The target was a VOC domain-containing protein from Cytophagales.

Target sequence: MDHSILNICLLVKDYNEAIDFYVQKLNFQLKEDTPISECKRWVTVTPGNKSECSIVLNKVDLDLEHLVGKQAGGKVLFIVQTSDVEQDYQLFLSKGVVIDQKPLNLPHGKVMIIRDLYGNKIDYIEK

Starting antibody Fv, numbered sequentially along each chain: VH: QVQLVQSGAEVKKPGSSVKVSCKVSGGTFKYYSMNWVRQAPGQGLEWMGRIQPYLGKTNYAQKFQGRVTITADESTSTAYMELSSLRSEDTAVYYCARYDSSPDIVIWGQGTMVTVSS VL: DIQMTQSPSSLSASVGDRVTITCQASQDIGDVLNWYQHKPGKAPNLLISDASKLFTGVPSRFSGSGSGTHFTFTISSLQPEDIATYYCQHIDGSGDRTFGQGTKLEIK

This is the structural model for those sequences.
């Protein structure tokens, strides 16, 4: 059997707010936006055209909004491989993105940690 | 507080075109799908098409394919519906509508009466 | 194309009556069906989405049920302000919308 991870789900409070942040601040690409029903959308974003896995923006109802930003228990939610973490750092700084950790050389690569609009931590790794 | 404000009533001759505007007031325009629906006198509601300007996508009901053009101008927060080759059967009230998820609501414009007569 | 057929096409009822309107889809549409109220001189107003989800601010006397091809809209106790034409509506996977032909509701 051939299996692969197609998407991971990101809990969001609002589709358009999350699209705006990921596309405009993090330079992600909006891949899909298709209605499922009147109130539900299939929205996917990707960090780049080489990524086999996309992120589904999953809008939660009011009673679950307290979980937004907390999917990883305060740890890194997902990792983005980059060819130039210093360039990403300068871009994100200029866009007002919260930087938890500036680029730092570690044994497994040069890493930076940022936060999205909900406080989710995202690790950027240059190998 | 978001309102969709449409252009005023129009009287048109058969064979001409009409362009109806729909301006978003009191809210944002980007990342919204705008739909167009009409109702002819004595008839039901009829979906005409929609635009997703942020994706550069339009979709039209098959009945209107080739006669309807839906466009958007983000700088003025305005969507447009143009219907060409008008016939008397195109006499109707034309509405724009969009879904807003916060809160969950569908917002409609006030409607634009288009009368096609010789 | 999916067709939506409503029954009845018109209906008269008294204040306080229970009113039932049905909608038949030409193929299985799951629960992706909305109910609209359209009063003369006003824009359409969405009451129910996804067959049974009541929109915020919509009075609880309105309800919906069904899935697949058969759907029901109910007003548990008809009020004078409920005079309107009611439409079912489906949204397909491309986002194309189809309305039923409408049910005109009048008070006796």
């Amino acid at each position: 059997m051939d299996h692969s991870i197609l998407n991971i789900c990101l809990l969001v409070k609002d589709y358009n707010e999350a699209i705006d942040f990921y596309v405009q601040k993090l330079n992600f690409q909006l891949k899909e936006d298709t209605p499922i029903s009147e109130c539900k959308r299939w929205v996917t974003v990707t960090p780049g055209n080489k990524s086999e896995c996309s992120i589904v923006l999953n809008k939660v109802d009011l009673d679950l909004e307290h979980l937004v930003g907390k999917q990883a228990g305060g740890k890194v939610l997902f990792i983005v491989q980059t060819s130039d973490v210093e360039q990403d750092y300068q871009l994100f700084l200029s866009k007002g993105v919260v930087i938890d950790q500036k680029p730092l050389n570690l044994p497994h690569g040069k890493v930076m940690i940022i936060r999205d609009l909900y406080g989710n931590k995202i690790d950027y790794i240059e190998k | 507080q978001v309102q969709l404000v449409q252009s005023g009533a129009e009287v048109k001759k058969p064979g001409s075109s009409v362009k109806v505007s729909c301006k978003v007031s009191g809210g944002t325009f980007k990342y919204y799908s705008m739909n167009w629906v009409r109702q002819a006198p004595g008839q039901g509601l009829e979906w005409m098409g929609r635009i997703q300007p942020y994706l550069g996508k339009t979709n039209y009901a098959q009945k209107f394919q080739g006669r309807v053009t839906i466009t958007a101008d983000e700088s003025t927060s305005t969507a447009y519906m143009e219907l060409s080759s008008l016939r008397s059967e195109d006499t109707a009230v034309y509405y724009c509508a969009r879904y807003d998820s916060s809160p969950d609501i569908v917002i409609w414009g006030q409607g634009t009466m288009v009368t096609v007569s010789s | 194309d999916i067709q939506m057929t409503q029954s009845p096409s018109s209906l008269s009822a008294s204040v306080g009556d229970r009113v039932t309107i049905t909608c038949q889809a030409s193929q299985d549409i799951g629960d992706v069906l909305n109910w609209y109220q359209h009063k003369p001189g006003k824009a359409p107003n969405l009451l129910i989405s996804d067959a049974s989800k009541l929109f915020t601010g919509v009075p609880s006397r309105f309800s919906g049920s069904g899935s697949g091809t058969h759907f029901t809209f109910t007003i548990s106790s008809l009020q004078p302000e409920d005079i309107a034409t009611y439409y079912c509506q489906h949204i397909d996977g491309s986002g194309d919308r189809t309305f039923g032909q409408g049910t005109k509701l009048e008070i006796k």

All structures here were computed rather than measured, so every effect on binding is a prediction.

## Step 1: light Gly93

The first substitution put serine in place of light Gly93, a CDR-L3 residue that only grazed target Thr34 and Pro35. Predicted binding was essentially unchanged. The serine just brushed target Thr34, and elsewhere light Lys53 came close to the like-charged target Lys40. The added hydroxyl apparently found nothing useful to do, and glycine stayed.

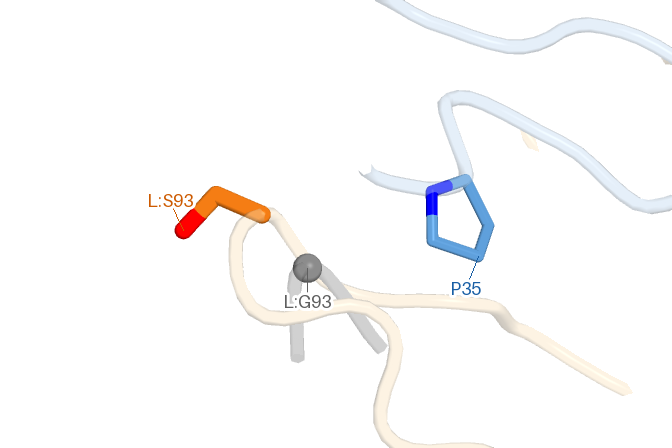
Serine in place of light Gly93 near target Pro35, with the old residue in gray, the new one in orange and the target in blue. Dashes in these pictures mark polar contacts in a single prediction; the text goes by what most predictions agree on, which may be fewer bonds.

## Step 2: heavy Val106

Serine went in place of heavy Val106 in CDR-H3, where the valine had rested against target Glu38. Predicted binding improved, making this the best design so far.

The serine made no lasting contact with the target. Heavy Tyr99 also lost its hydrogen bond to the backbone of target Cys39, and heavy Ser101 its packing against target Lys59. Removing a hydrophobic group beside a carboxylate may have helped, but the contacts alone did not explain the gain.

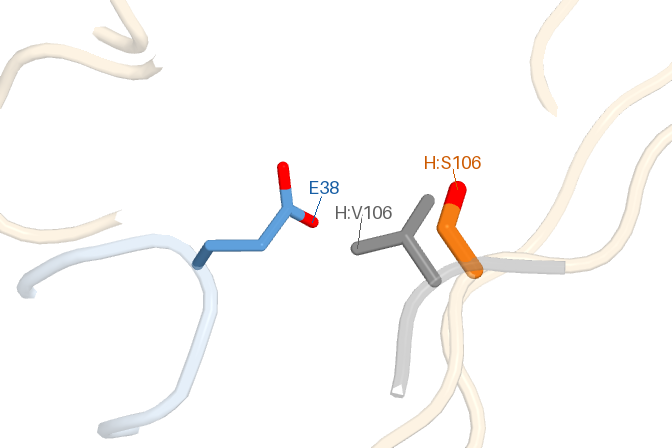
Serine in place of heavy Val106, shown with target Glu38.

## Step 3: heavy Tyr31

Phenylalanine was tried in place of heavy Tyr31 in CDR-H1. The tyrosine lay against target Asn16, Ile19 and Asp20, with a hydrogen bond to target Gln24 and another from its backbone to Asn16.

The substitution reduced predicted binding and was dropped. The ring still met target Ile19 and Asp20, but the contacts with Asn16 and Gln24 were gone. A new salt bridge between heavy Asp104 and target Lys59 did not compensate. This partly polar helix probably favored a ring that could also form hydrogen bonds.

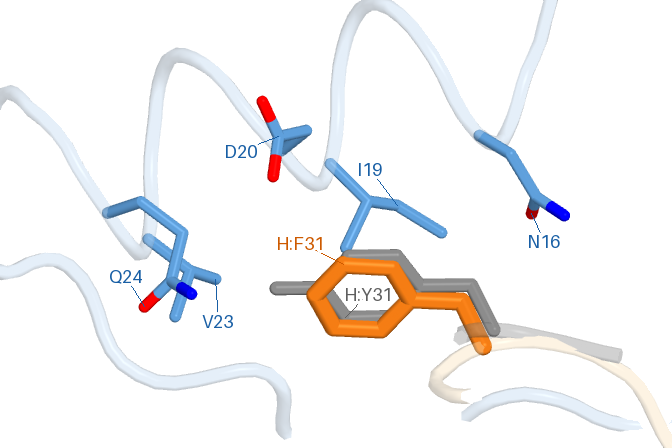
Phenylalanine in place of heavy Tyr31, with target Asn16, Ile19, Asp20, Val23 and Gln24.

## Step 4: heavy Tyr99

This step put serine in place of heavy Tyr99, whose ring in CDR-H3 sat against target Glu38 and Cys39. Predicted binding was sharply reduced, so tyrosine was retained.

The serine had no stable hold on the target, and light Phe55 lost its contact with target Cys39 as well. Heavy Ser101 gained hydrogen bonds to target Asn16 and Arg41, while heavy Tyr31 and Ser102 lost contacts. Most likely, serine was too small to replace the ring's packing against the target loop.

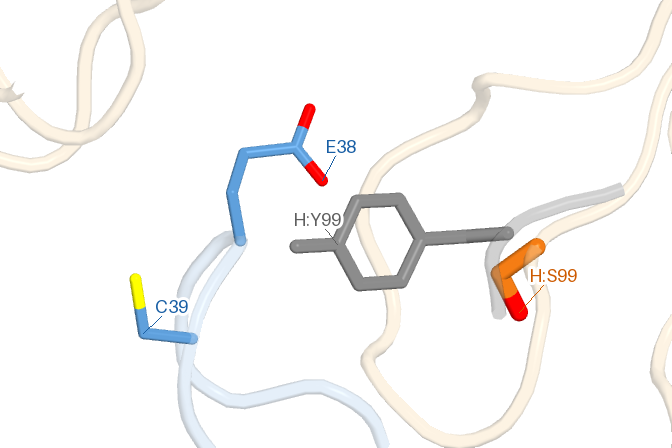
Serine in place of heavy Tyr99, with target Glu38 and Cys39.

## Step 5: light Phe55

Methionine in place of light Phe55 altered a CDR-L2 side chain that leaned on target Cys39. This left predicted binding about the same, and phenylalanine stayed.

Methionine only skimmed that cysteine, and heavy Ser102 lost its hydrogen bond to target Asp14. Meanwhile, light Tyr36 and Ser49 engaged target Glu38, and heavy Arg50 met target Pro35. The gains and losses may have canceled out.

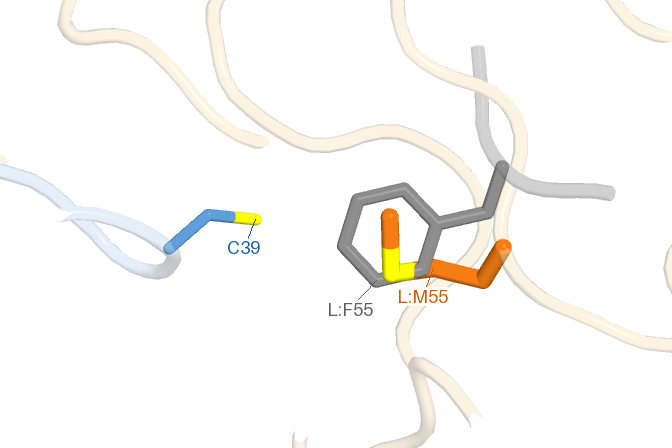
Methionine in place of light Phe55, with target Cys39.

## Step 6: heavy Ser102

Lysine was put in place of heavy Ser102, a CDR-H3 residue that hydrogen-bonded to target Asp14. The result was improved predicted binding, and the lysine joined heavy Ser106 in the best design so far.

It lay along target Asp14 and formed a salt bridge with target Glu17. A long, positive side chain plausibly suited this acidic patch. New packing elsewhere may also have contributed: heavy Arg50, Gln52 and Tyr54 settled against target Pro35, Asp33 and Val23, respectively.

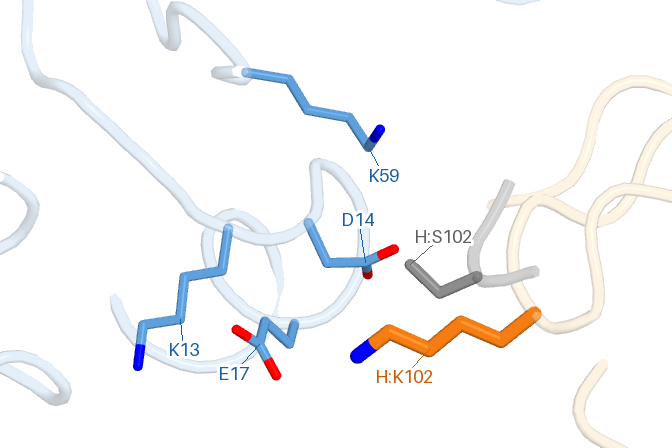
Lysine in place of heavy Ser102, with target Lys13, Asp14, Glu17 and Lys59.

## Step 7: light Val32

Next came tryptophan in place of light Val32, which touched target Ser37 from CDR-L1. Predicted binding was greatly reduced, and valine was kept. The tryptophan lay against target Ile36 instead, and heavy Tyr54 lost its contact with target Val23. The indole may have been too bulky for the space beside Ser37, disturbing the wider fit.

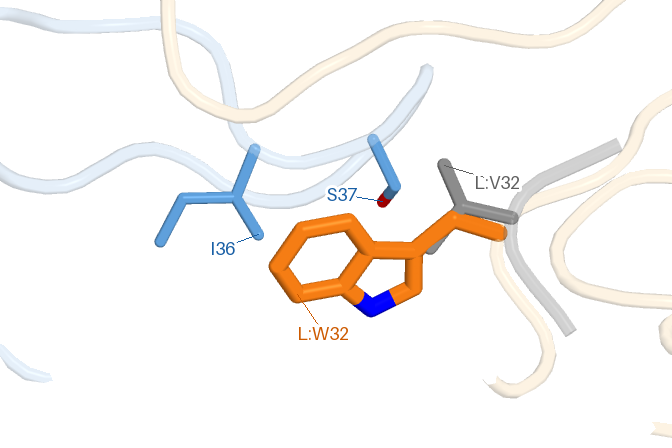
Tryptophan in place of light Val32, with target Ile36 and Ser37.

## Step 8: light Gly93 again

Serine in place of light Gly93 was tested again, now alongside heavy Ser106 and Lys102. Here the glycine made only glancing contact with target Thr34. Predicted binding was effectively unchanged. The serine touched that threonine just as faintly, suggesting that it still had no partner, and it was not carried forward.

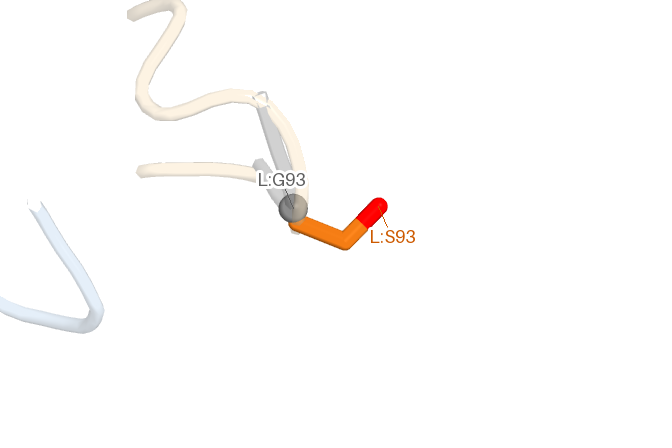
Serine in place of light Gly93, with no target residue close enough to be drawn.

## Step 9: heavy Tyr31 again

Histidine went in place of heavy Tyr31. At this point the tyrosine covered target Asn16, Ile19 and Asp20 and hydrogen-bonded to target Asp20 and Gln24. No real change in predicted binding followed, so tyrosine remained.

Histidine kept the contacts with target Asn16 and Asp20, lost Ile19 and Gln24, and bonded through its backbone to target Arg41. Heavy Tyr32 picked up target Asn16, heavy Tyr54 traded target Val23 for Ile19, and heavy Ser101 lost its bond to target Asp14. Taken with the phenylalanine result, this suggested that a ring needed a polar group to serve well here.

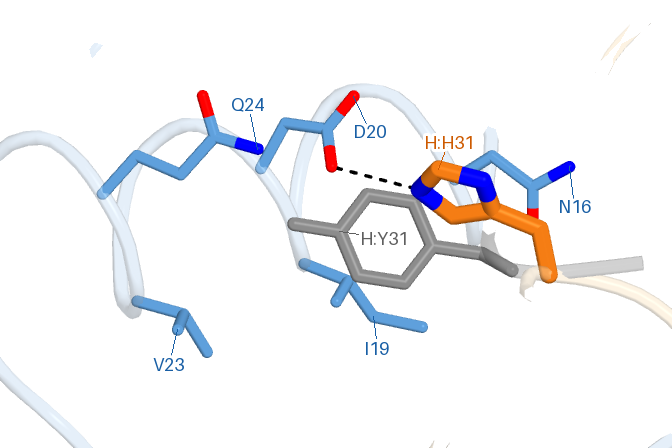
Histidine in place of heavy Tyr31, with target Asn16, Ile19, Asp20, Val23 and Gln24.

## Step 10: light Ile91

Leucine was tried in place of light Ile91, which nestled against target Ser37 and Glu38 from CDR-L3. Predicted binding stayed roughly level, and isoleucine was retained. Leucine contacted target Pro35 and Ser37, while heavy Tyr32 gained packing against target Asn16. The isomer seemed to exchange part of the loop surface for another of similar value.

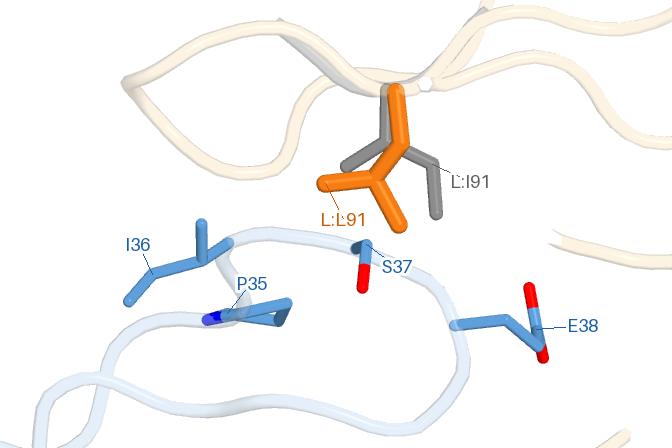
Leucine in place of light Ile91, with target Pro35, Ile36, Ser37 and Glu38.

## Step 11: light Asp50

Serine in place of light Asp50 changed a CDR-L2 residue that hydrogen-bonded to target Ser37. With this substitution predicted binding was reduced, so aspartate stayed.

The new side chain hardly reached target Ser37, and the bond disappeared. Heavy-chain contacts also rearranged around target Asn16 and Asp33, and heavy Arg50 left target Pro35. The carboxylate's greater reach and strength as an acceptor probably made it the better partner for the target hydroxyl.

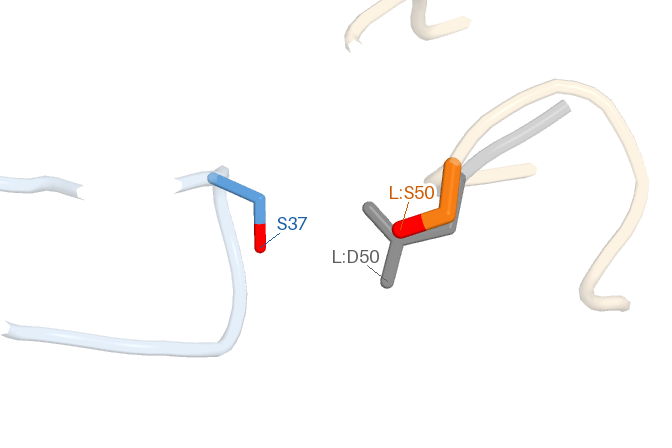
Serine in place of light Asp50, with target Ser37.

## Step 12: light Gly95

This step introduced aspartate in place of light Gly95, a CDR-L3 residue in faint contact with target Thr34 and Pro35. Predicted binding was reduced, and the substitution was discarded.

The aspartate did rest against target Pro35, so the contacts gave no clear explanation. Holding a charge against a nonpolar ring could have been costly, or the binder loop may have needed glycine's backbone freedom.

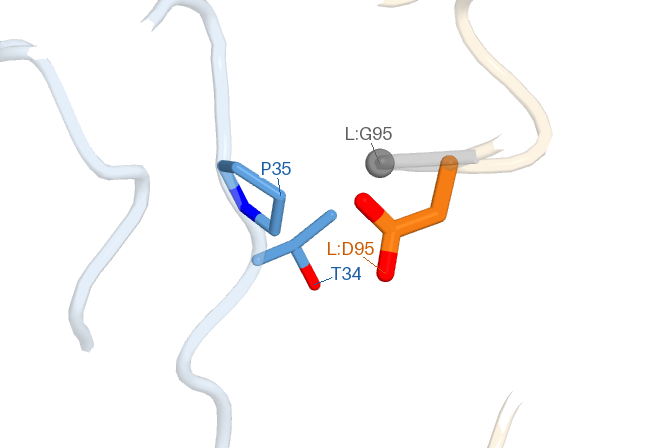
Aspartate in place of light Gly95, with target Thr34 and Pro35.

## Step 13: light Asn34

Arginine was put in place of light Asn34, which donated a hydrogen bond from CDR-L1 to target Glu38. A large reduction in predicted binding followed, and asparagine was kept.

The modeled arrangement was too uncertain to assign new contacts. Although arginine can pair with glutamate, light Arg97 already provided that charge, and a long side chain may simply not have fitted among the residues surrounding target Glu38.

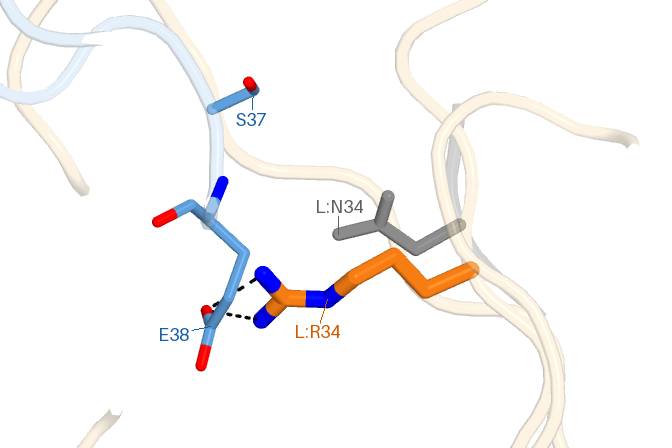
Arginine in place of light Asn34, with target Ser37 and Glu38.

## Step 14: heavy Ser33

Methionine went in place of heavy Ser33, a CDR-H1 residue with no consistent target contact. This improved predicted binding, and the substitution was kept. The methionine stretched across target Asp33, Thr34 and Pro35. Its flexible, nonpolar side chain likely filled space that serine could not reach.

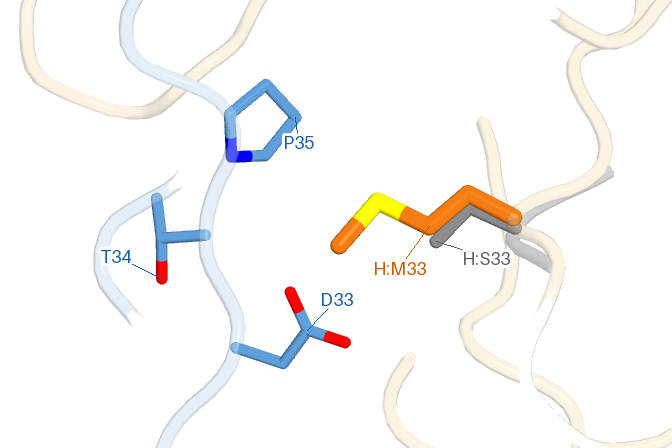
Methionine in place of heavy Ser33, with target Asp33, Thr34 and Pro35.

## What the predictions favored

The best design overall carried methionine in place of heavy Ser33, lysine in place of heavy Ser102 and serine in place of heavy Val106. Its predicted binding was greatly improved over the start, and its interface was modeled with confidence.

Final sequence: VH: QVQLVQSGAEVKKPGSSVKVSCKVSGGTFKYYMMNWVRQAPGQGLEWMGRIQPYLGKTNYAQKFQGRVTITADESTSTAYMELSSLRSEDTAVYYCARYDSKPDISIWGQGTMVTVSS VL: DIQMTQSPSSLSASVGDRVTITCQASQDIGDVLNWYQHKPGKAPNLLISDASKLFTGVPSRFSGSGSGTHFTFTISSLQPEDIATYYCQHIDGSGDRTFGQGTKLEIK

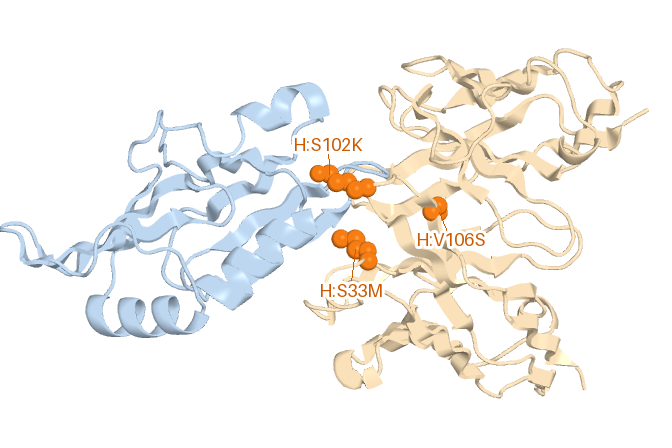
The whole final complex, with the target in pale blue, the binder in pale orange and the side chains that differ from the start as orange spheres.

The predictions favored a close fit around the target loop from Ser37 to Cys39. Target Glu38 took a hydrogen bond from light Asn34 and a salt bridge from light Arg97. Target Ser37 was served by an acceptor at light 50 and modest aliphatic side chains at light 32 and 91. Target Cys39 met the rings of heavy Tyr99 and light Phe55, though methionine was tolerated at the latter.

Beyond that core, the models preferred a ring capable of hydrogen bonding at heavy 31, a long nonpolar side chain at heavy 33 and a small polar one at heavy 106. Lysine was favored at heavy 102, although in the final model it bonded to the backbone of target Lys13, so its benefit may not have depended on the earlier salt bridge. Heavy Arg50, Gln52, Tyr54 and Leu55 also contacted the target but were never varied.

The changes to avoid, on these predictions, were much bulkier residues at light 32 or 34, shortening heavy Tyr99 or light Asp50 to serine, a purely nonpolar ring at heavy 31, and aspartate in place of light Gly95.